The target is the plasmid stabilization system protein from the PVC group.

Target sequence: MNVQLSGEAERDLLNGVAFYDGGDRHAGDHFLESLTTDLRSLSFLGGVHAMRHGYHCMSASRFPFAIYYAVDSGSIFVIAILDERRDPGWIANRLQLG

Starting nanobody, numbered sequentially along its chain: EVQLVESGGGLVQAGGSLRLSCAASGFQITVNFMGWYRQAPGKQRVVVASIFLSTYTKYPDSVKGRFTISRDNAKNTVYLQMNSLKPEDTAVYYCAKQKRFFSNDVDHWGQGTQVTVSS

This is the structural model for those sequences.
Amino acid sequence: MNVQLSGEAERDLLNGVAFYDGGDRHAGDHFLESLTTDLRSLSFLGGVHAMRHGYHCMSASRFPFAIYYAVDSGSIFVIAILDERRDPGWIANRLQLG
Amino acid sequence: EVQLVESGGGLVQAGGSLRLSCAASGFQITVNFMGWYRQAPGKQRVVVASIFLSTYTKYPDSVKGRFTISRDNAKNTVYLQMNSLKPEDTAVYYCAKQKRFFSNDVDHWGQGTQVTVSS
Repeated sequence: MNVQLSGEAERDLLNGVAFYDGGDRHAGDHFLESLTTDLRSLSFLGGVHAMRHGYHCMSASRFPFAIYYAVDSGSIFVIAILDERRDPGWIANRLQLG
Repeated sequence: EVQLVESGGGLVQAGGSLRLSCAASGFQITVNFMGWYRQAPGKQRVVVASIFLSTYTKYPDSVKGRFTISRDNAKNTVYLQMNSLKPEDTAVYYCAKQKRFFSNDVDHWGQGTQVTVSS
């Protein structure tokens, strides 16, 4: 399946890279590589993950992040990539707004 | 089967501009690391631009500000805009699907396109 990201999801990913770059040395690079591997897995695992907040939700393999996506006409559409430790209300609002 | 086909190379005067294209087939560029490399006569192949997603890009200092990598997911195509070209930019330019972002660790190479910058 083809995997696409919304503009908001792209920003989420890059904000995560910037966040981890402010922490441990090279942590941003590890975050990018790990999340990219997870995103690529959706090309064959898309649609198998349980729903949360109206979207499929895949937990990232190495970081406390979740990838929220929809399946439409055989394509995977990633709408958000969010830190799982954020306030649940904030996550719900973010996913309702788009 | 993965294929990368470069085009747009040629002869250009110093100070001029050239745009390279790389048509990818056999995979989607969307969530893959893509890059442009060059190999001057007698030298090793080196990265000159990498792109991931729409705007995550990296360049070596030698071309920063002059070269711009971009992509069009609908056409499954990556571009390299080269401005303010210098004779030292003369090389064969290769498109690549990278294993690791902005590195020499490459999954697949294109055939290359010659760029020649004359004084």

Every structure and every effect on binding that follows is computed, not measured.

## Mutant 1

We begin in the binder's CDR1 loop with Thr30Ile/Val31Asp, and we'd expect binding to be far weaker than that of the starting design, our first baseline. Thr30 only grazes the target, but Val31 rests against target Val3 and Arg40, and its backbone hydrogen-bonds to that arginine. The mutant has no reliable pose. Burying a charge at 31 may be costly, though we can't separate the edits.

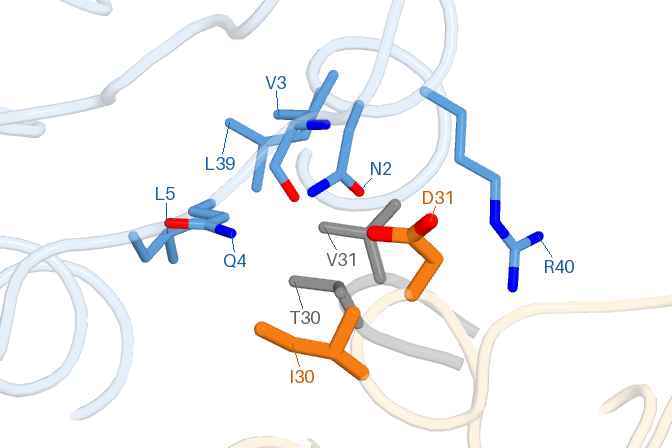
Thr30Ile/Val31Asp near target Val3, Gln4 and Arg40, with old side chains gray, new ones orange and target residues blue. Throughout, dashed lines are the polar contacts of just the one model drawn; the text goes by what most predictions agree on, which may be fewer bonds.

## Mutant 2

With Val31Ile/Arg100Lys, the binder is predicted to hold the target about as firmly. Isoleucine, also branched and nonpolar, keeps valine's contacts. In CDR3, lysine only brushes target Glu33, as arginine does. A tie leaves the baseline unchanged.

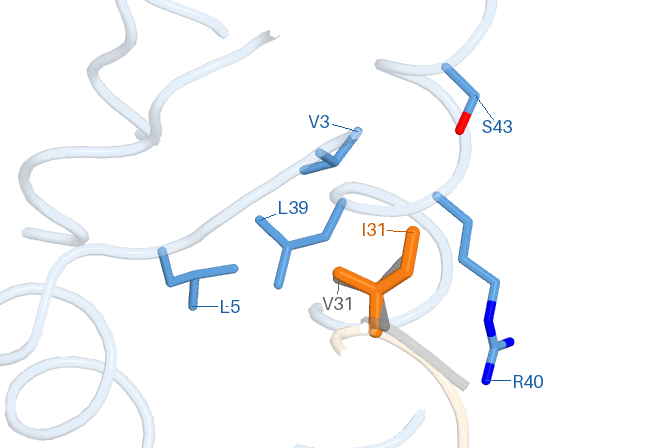
Val31Ile beside target Val3, Leu39 and Arg40.

## Mutant 3

Next comes Phe33Ile/Leu53Ile, which underperforms the baseline in modelled binding. In CDR2, Ile53 keeps leucine's contacts with target Glu10, Leu13 and Leu14. But where Phe33 lies against target Thr36, the smaller isoleucine hardly reaches it. Losing the ring may be the cost, despite new contacts from binder Tyr56 to target Val17 and Asp29.

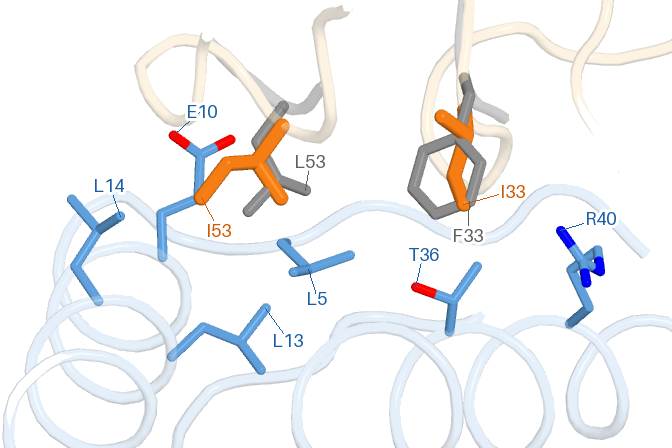
Phe33Ile/Leu53Ile with target Glu10, Leu13, Leu14 and Thr36.

## Mutant 4

When you put Thr30Asn/Phe52Tyr into the binder, predicted affinity rises sharply. Where threonine makes only glancing contact, Asn30 hydrogen-bonds to target Asn2 and the backbone of target Val3. Tyr52 keeps phenylalanine's place against target Leu13, Leu32 and Thr36, and adds a hydrogen bond to Thr36. Both edits supply polar partners, and either could drive the gain. We carry both forward as the new baseline.

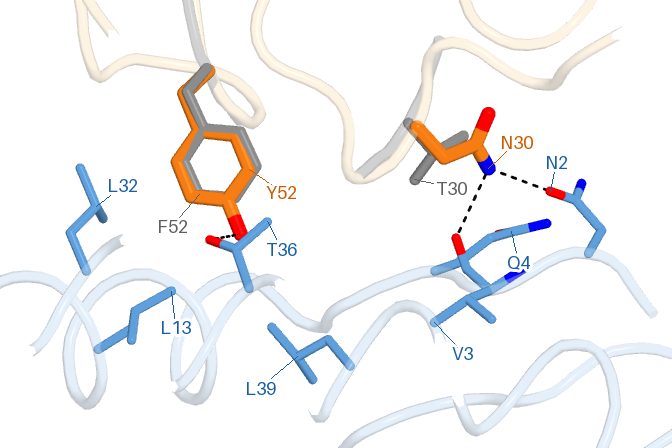
Thr30Asn/Phe52Tyr with target Asn2, Val3, Leu13, Leu32 and Thr36.

## Mutant 5

The Asn30Thr/Phe33Asp change seems to hurt predicted binding badly, and no dependable pose emerges. It removes the hydrogen-bonding asparagine, along with a ring that covers target Leu32, Glu33 and Thr36. Aspartate plausibly sits poorly beside a leucine and another acid, but the reversion may contribute too.

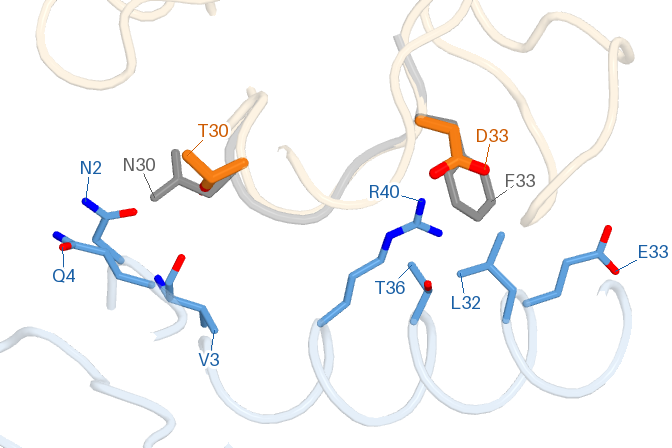
Asn30Thr/Phe33Asp laid onto the baseline's pose, near target Asn2, Val3, Glu33 and Thr36.

## Mutant 6

The Phe33Arg/Leu53Met mutant binds far worse, the prediction says. In the baseline, Phe33 lies along the target helix bearing Thr36, and Leu53 meets target Glu10. The mutant can't be placed with confidence. You might imagine arginine pairing with target Glu33, but a flexible, charged chain may be a poor substitute for the ring.

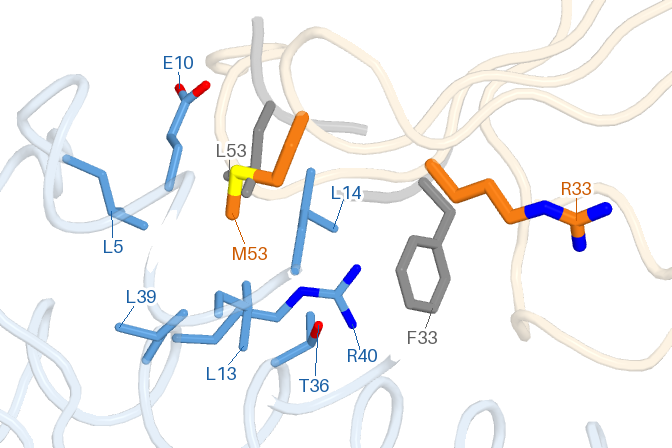
Phe33Arg/Leu53Met near target Glu10, Leu13, Thr36 and Arg40.

## Mutant 7

For Val31Tyr/Tyr56Val, we'd expect binding to be much weaker than the baseline's. Without a trustworthy pose, we can only reason from the old contacts. Tyrosine may crowd valine's spot against target Val3 and Arg40, while valine at 56 may be too short to span target Leu14 and Leu32.

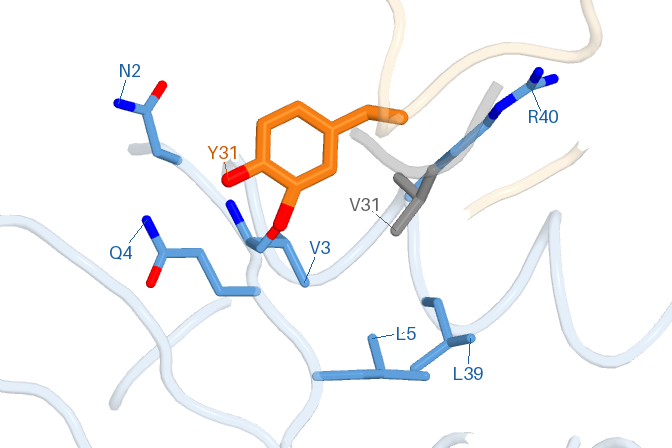
Val31Tyr among target Val3, Leu39 and Arg40.

## Mutant 8

With Leu53Thr/Ser54Arg, the modelled binder holds the target far less firmly, and its placement is uncertain. Both original residues engage target Glu10: Leu53 by packing, and Ser54 by backbone and side-chain hydrogen bonds. Arginine offers a complementary charge, but perhaps can't fit where serine does.

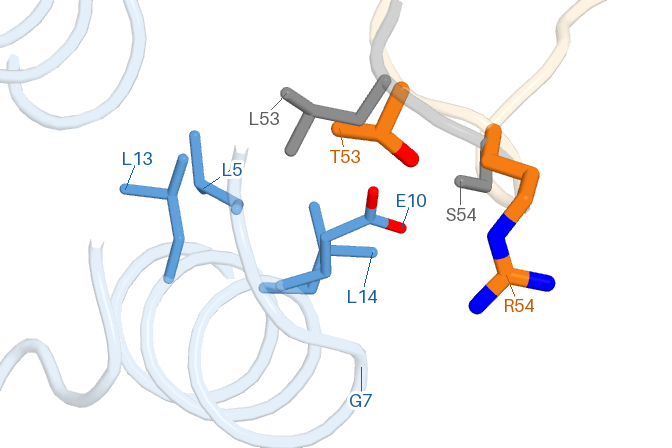
Leu53Thr/Ser54Arg laid onto the baseline's pose, near target Glu10, Leu13 and Leu14.

## Mutant 9

Now take Gln28Val/Val31Leu, which roughly matches the baseline in predicted binding. Val28 loosens glutamine's contact with target Asn2, while Leu31 keeps valine's contacts and adds target Leu39. Elsewhere, binder Phe101 reaches target Leu32, but binder Asn30 and Asn32 give up hydrogen bonds to target Val3 and Arg40, and Tyr52 leaves target Leu13. Gains and losses may cancel, and we keep neither edit.

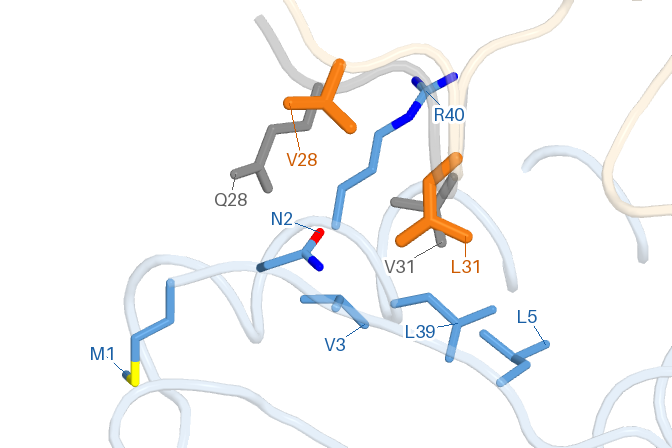
Gln28Val/Val31Leu with target Asn2, Val3, Leu39 and Arg40.

## Mutant 10

When you put in Leu53Trp/Arg100Asn, computed affinity falls steeply. Tryptophan keeps the contact with target Glu10 and spreads onto the target strand from Val3 to Leu5, and binder Thr55 gains hydrogen bonds to Glu10. Position 100 just skims target Glu33 either way. These contacts don't explain the loss, so touching more of the target is no guarantee of improvement.

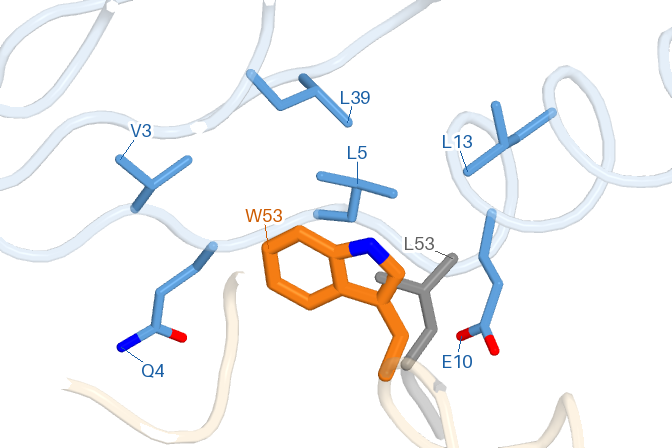
Leu53Trp beside target Val3, Gln4, Leu5 and Glu10.

## Mutant 11

The Asn32Glu/Phe33Tyr change seems to help predicted binding. At binder position 32, a hydrogen bond to target Arg40 becomes a salt bridge, giving that positive charge a negative partner. Tyr33 stays against target Thr36 and hydrogen-bonds to it, but gives up phenylalanine's packing with target Leu32 and Glu33. Both edits join the baseline.

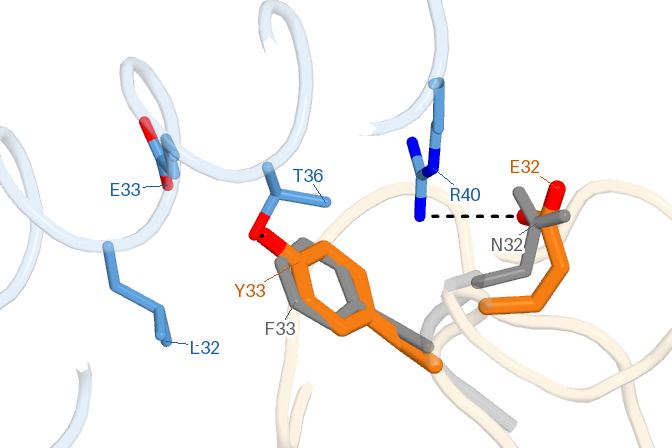
Asn32Glu/Phe33Tyr with target Leu32, Glu33, Thr36 and Arg40.

## Mutant 12

The Gln28Lys/Tyr33Phe mutant is expected to bind about equally. Position 28 stays marginal to target Asn2, and Phe33 trades the hydrogen bond back for broader packing. Either ring appears to serve, which points to binder Glu32 as the source of the previous gain, although the edit at 28 keeps this from being a clean test. The baseline stands.

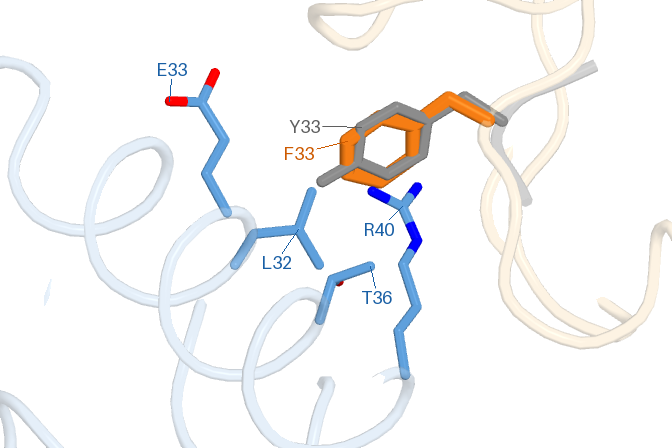
Tyr33Phe beside target Leu32, Glu33 and Thr36.

## Mutant 13

For Glu32Lys/Ser54Leu, we'd expect far weaker binding. Lys32 loses the salt bridge and brings a like charge near target Arg40. Leu54 keeps its backbone hydrogen bond to target Glu10 but has no hydroxyl to offer. Binder Thr55 picks up bonds to Glu10, while Tyr52 slips off target Leu13. Either edit could account for the drop.

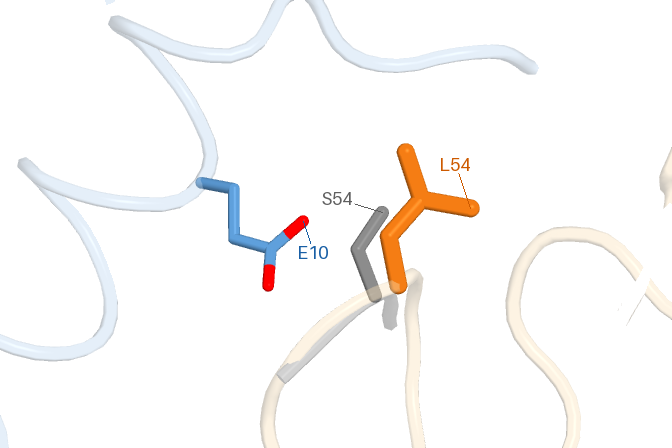
Ser54Leu beside target Glu10.

## Mutant 14

With Gln28Thr/Arg100Lys, the binder is computed to hold on about as firmly. Thr28 settles closer against target Asn2. In this baseline Arg100 forms a salt bridge with target Glu33, whereas Lys100 makes no lasting contact. That bridge may be dispensable, or Thr28 may compensate. Neither edit is kept.

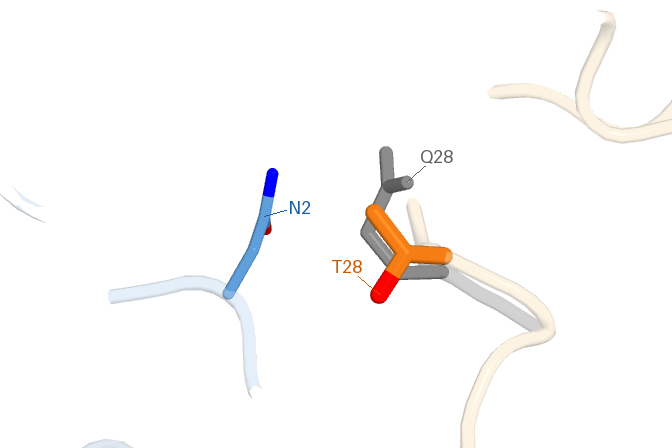
Gln28Thr beside target Asn2.

## Mutant 15

Consider Thr55Ser/Lys99Leu, which is about level with the baseline in modelled binding and so isn't adopted. Thr55 grazes target Glu10 and Leu14, serine grazes only Leu14, and neither residue at 99 steadily engages the target. Binder Asn30 loses its hydrogen bond to target Asn2 at no evident cost.

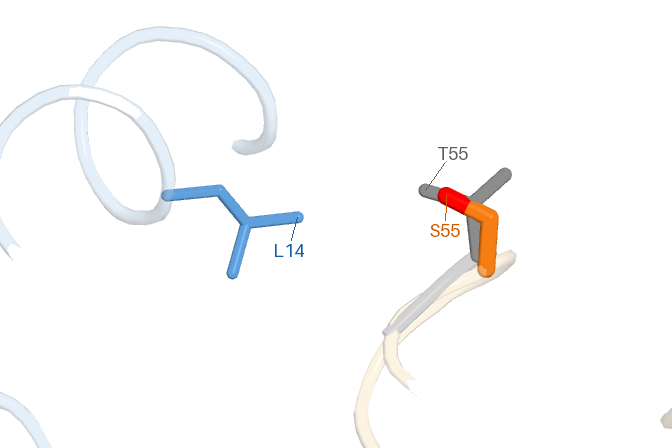
Thr55Ser near target Leu14.

## Mutant 16

When you introduce Tyr52Leu/Ser54Thr, predicted affinity drops a long way. Leu52 still meets target Leu32 and Thr36, but loses target Leu13 and the hydrogen bond to Thr36. Thr54 preserves serine's bonds to target Glu10. That makes the missing tyrosine the likelier cause, though threonine's extra methyl could matter too.

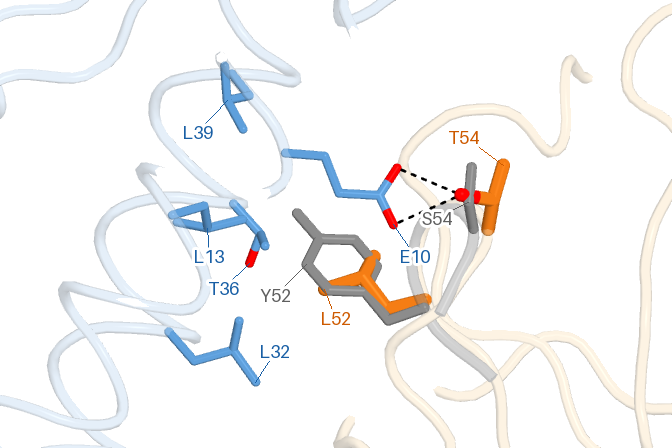
Tyr52Leu/Ser54Thr with target Glu10, Leu13, Leu32 and Thr36.

## Mutant 17

The Asn30Tyr/Ser54Lys change seems to hurt computed binding greatly. Tyr30 exchanges asparagine's hydrogen bonds for packing along target Val3 to Leu5 and a bond to the Leu5 backbone, while binder Gln28 bonds to the Val3 backbone. Lys54 holds target Glu10 only through its backbone, and binder Tyr52 loses target Leu13. The new strand contacts apparently can't make up for these losses.

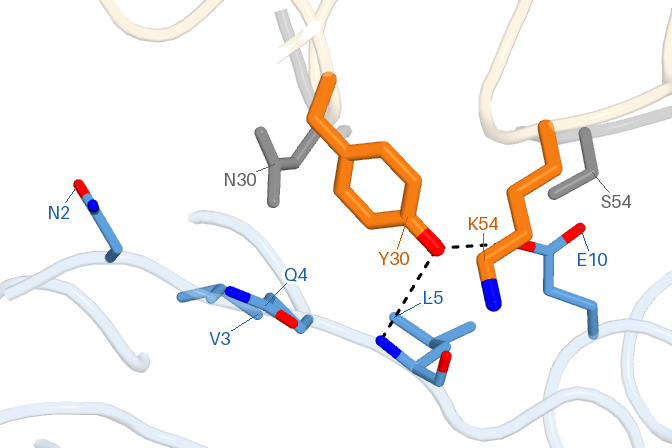
Asn30Tyr/Ser54Lys with target Asn2, Val3, Leu5 and Glu10.

## Mutant 18

The Thr55Ser/Asn104Gly mutant binds about equally, going by the prediction. Serine gives up threonine's faint contacts with target Glu10 and Leu14, and CDR3 position 104 has no stable contact before or after. Both positions look peripheral, and the baseline stays.

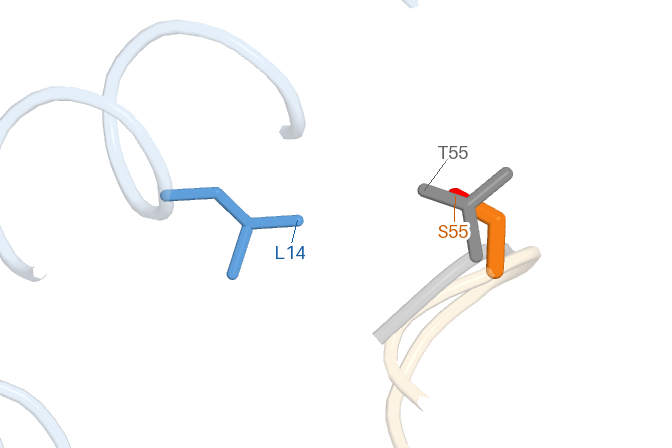
Thr55Ser alongside target Leu14.

## What this target wants

The best design overall is mutant 11, carrying Thr30Asn/Asn32Glu/Phe33Tyr/Phe52Tyr. It has a confidently modelled interface and is predicted to bind far better than the starting nanobody.

Its sequence: EVQLVESGGGLVQAGGSLRLSCAASGFQINVEYMGWYRQAPGKQRVVVASIYLSTYTKYPDSVKGRFTISRDNAKNTVYLQMNSLKPEDTAVYYCAKQKRFFSNDVDHWGQGTQVTVSS

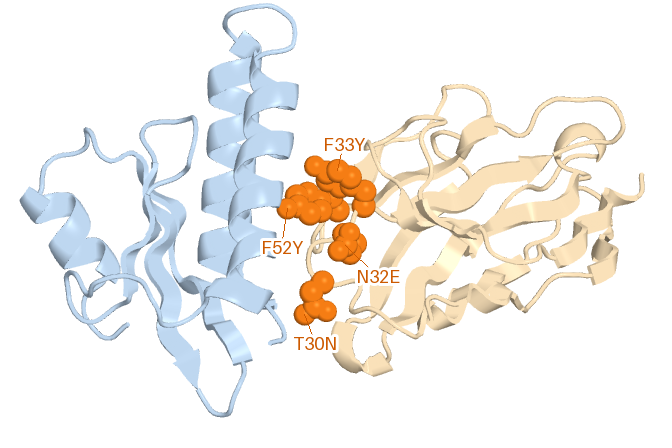
The whole final complex, with the target pale blue, the binder pale orange and side chains that differ from the start as orange spheres.

So what do the predictions favor? CDR1 and CDR2 carry the interface. In CDR1, they favor asparagine at 30 to hydrogen-bond with target Asn2 and Val3, and an aliphatic residue at 31, where valine, isoleucine and leucine all serve. They favor glutamate at 32, opposite target Arg40, and phenylalanine or tyrosine at 33, against target Thr36.

In CDR2, they favor tyrosine at 52, with its ring on target Leu13 and Leu32 and its hydroxyl bonded to Thr36. They also favor keeping Leu53 and the small, hydrogen-bonding Ser54 at target Glu10, and Tyr56 across target Leu14 and Leu32. Binder positions 28, 55, 99 and 104 tolerate the edits tried, and 100 accepts lysine.

The predictions argue against aspartate or a bulky ring at 31, a positive charge at 32, losing the ring at 33, 52 or 56, and every replacement tried at 53 or 54. Because the edits come in pairs, each of these preferences remains an inference.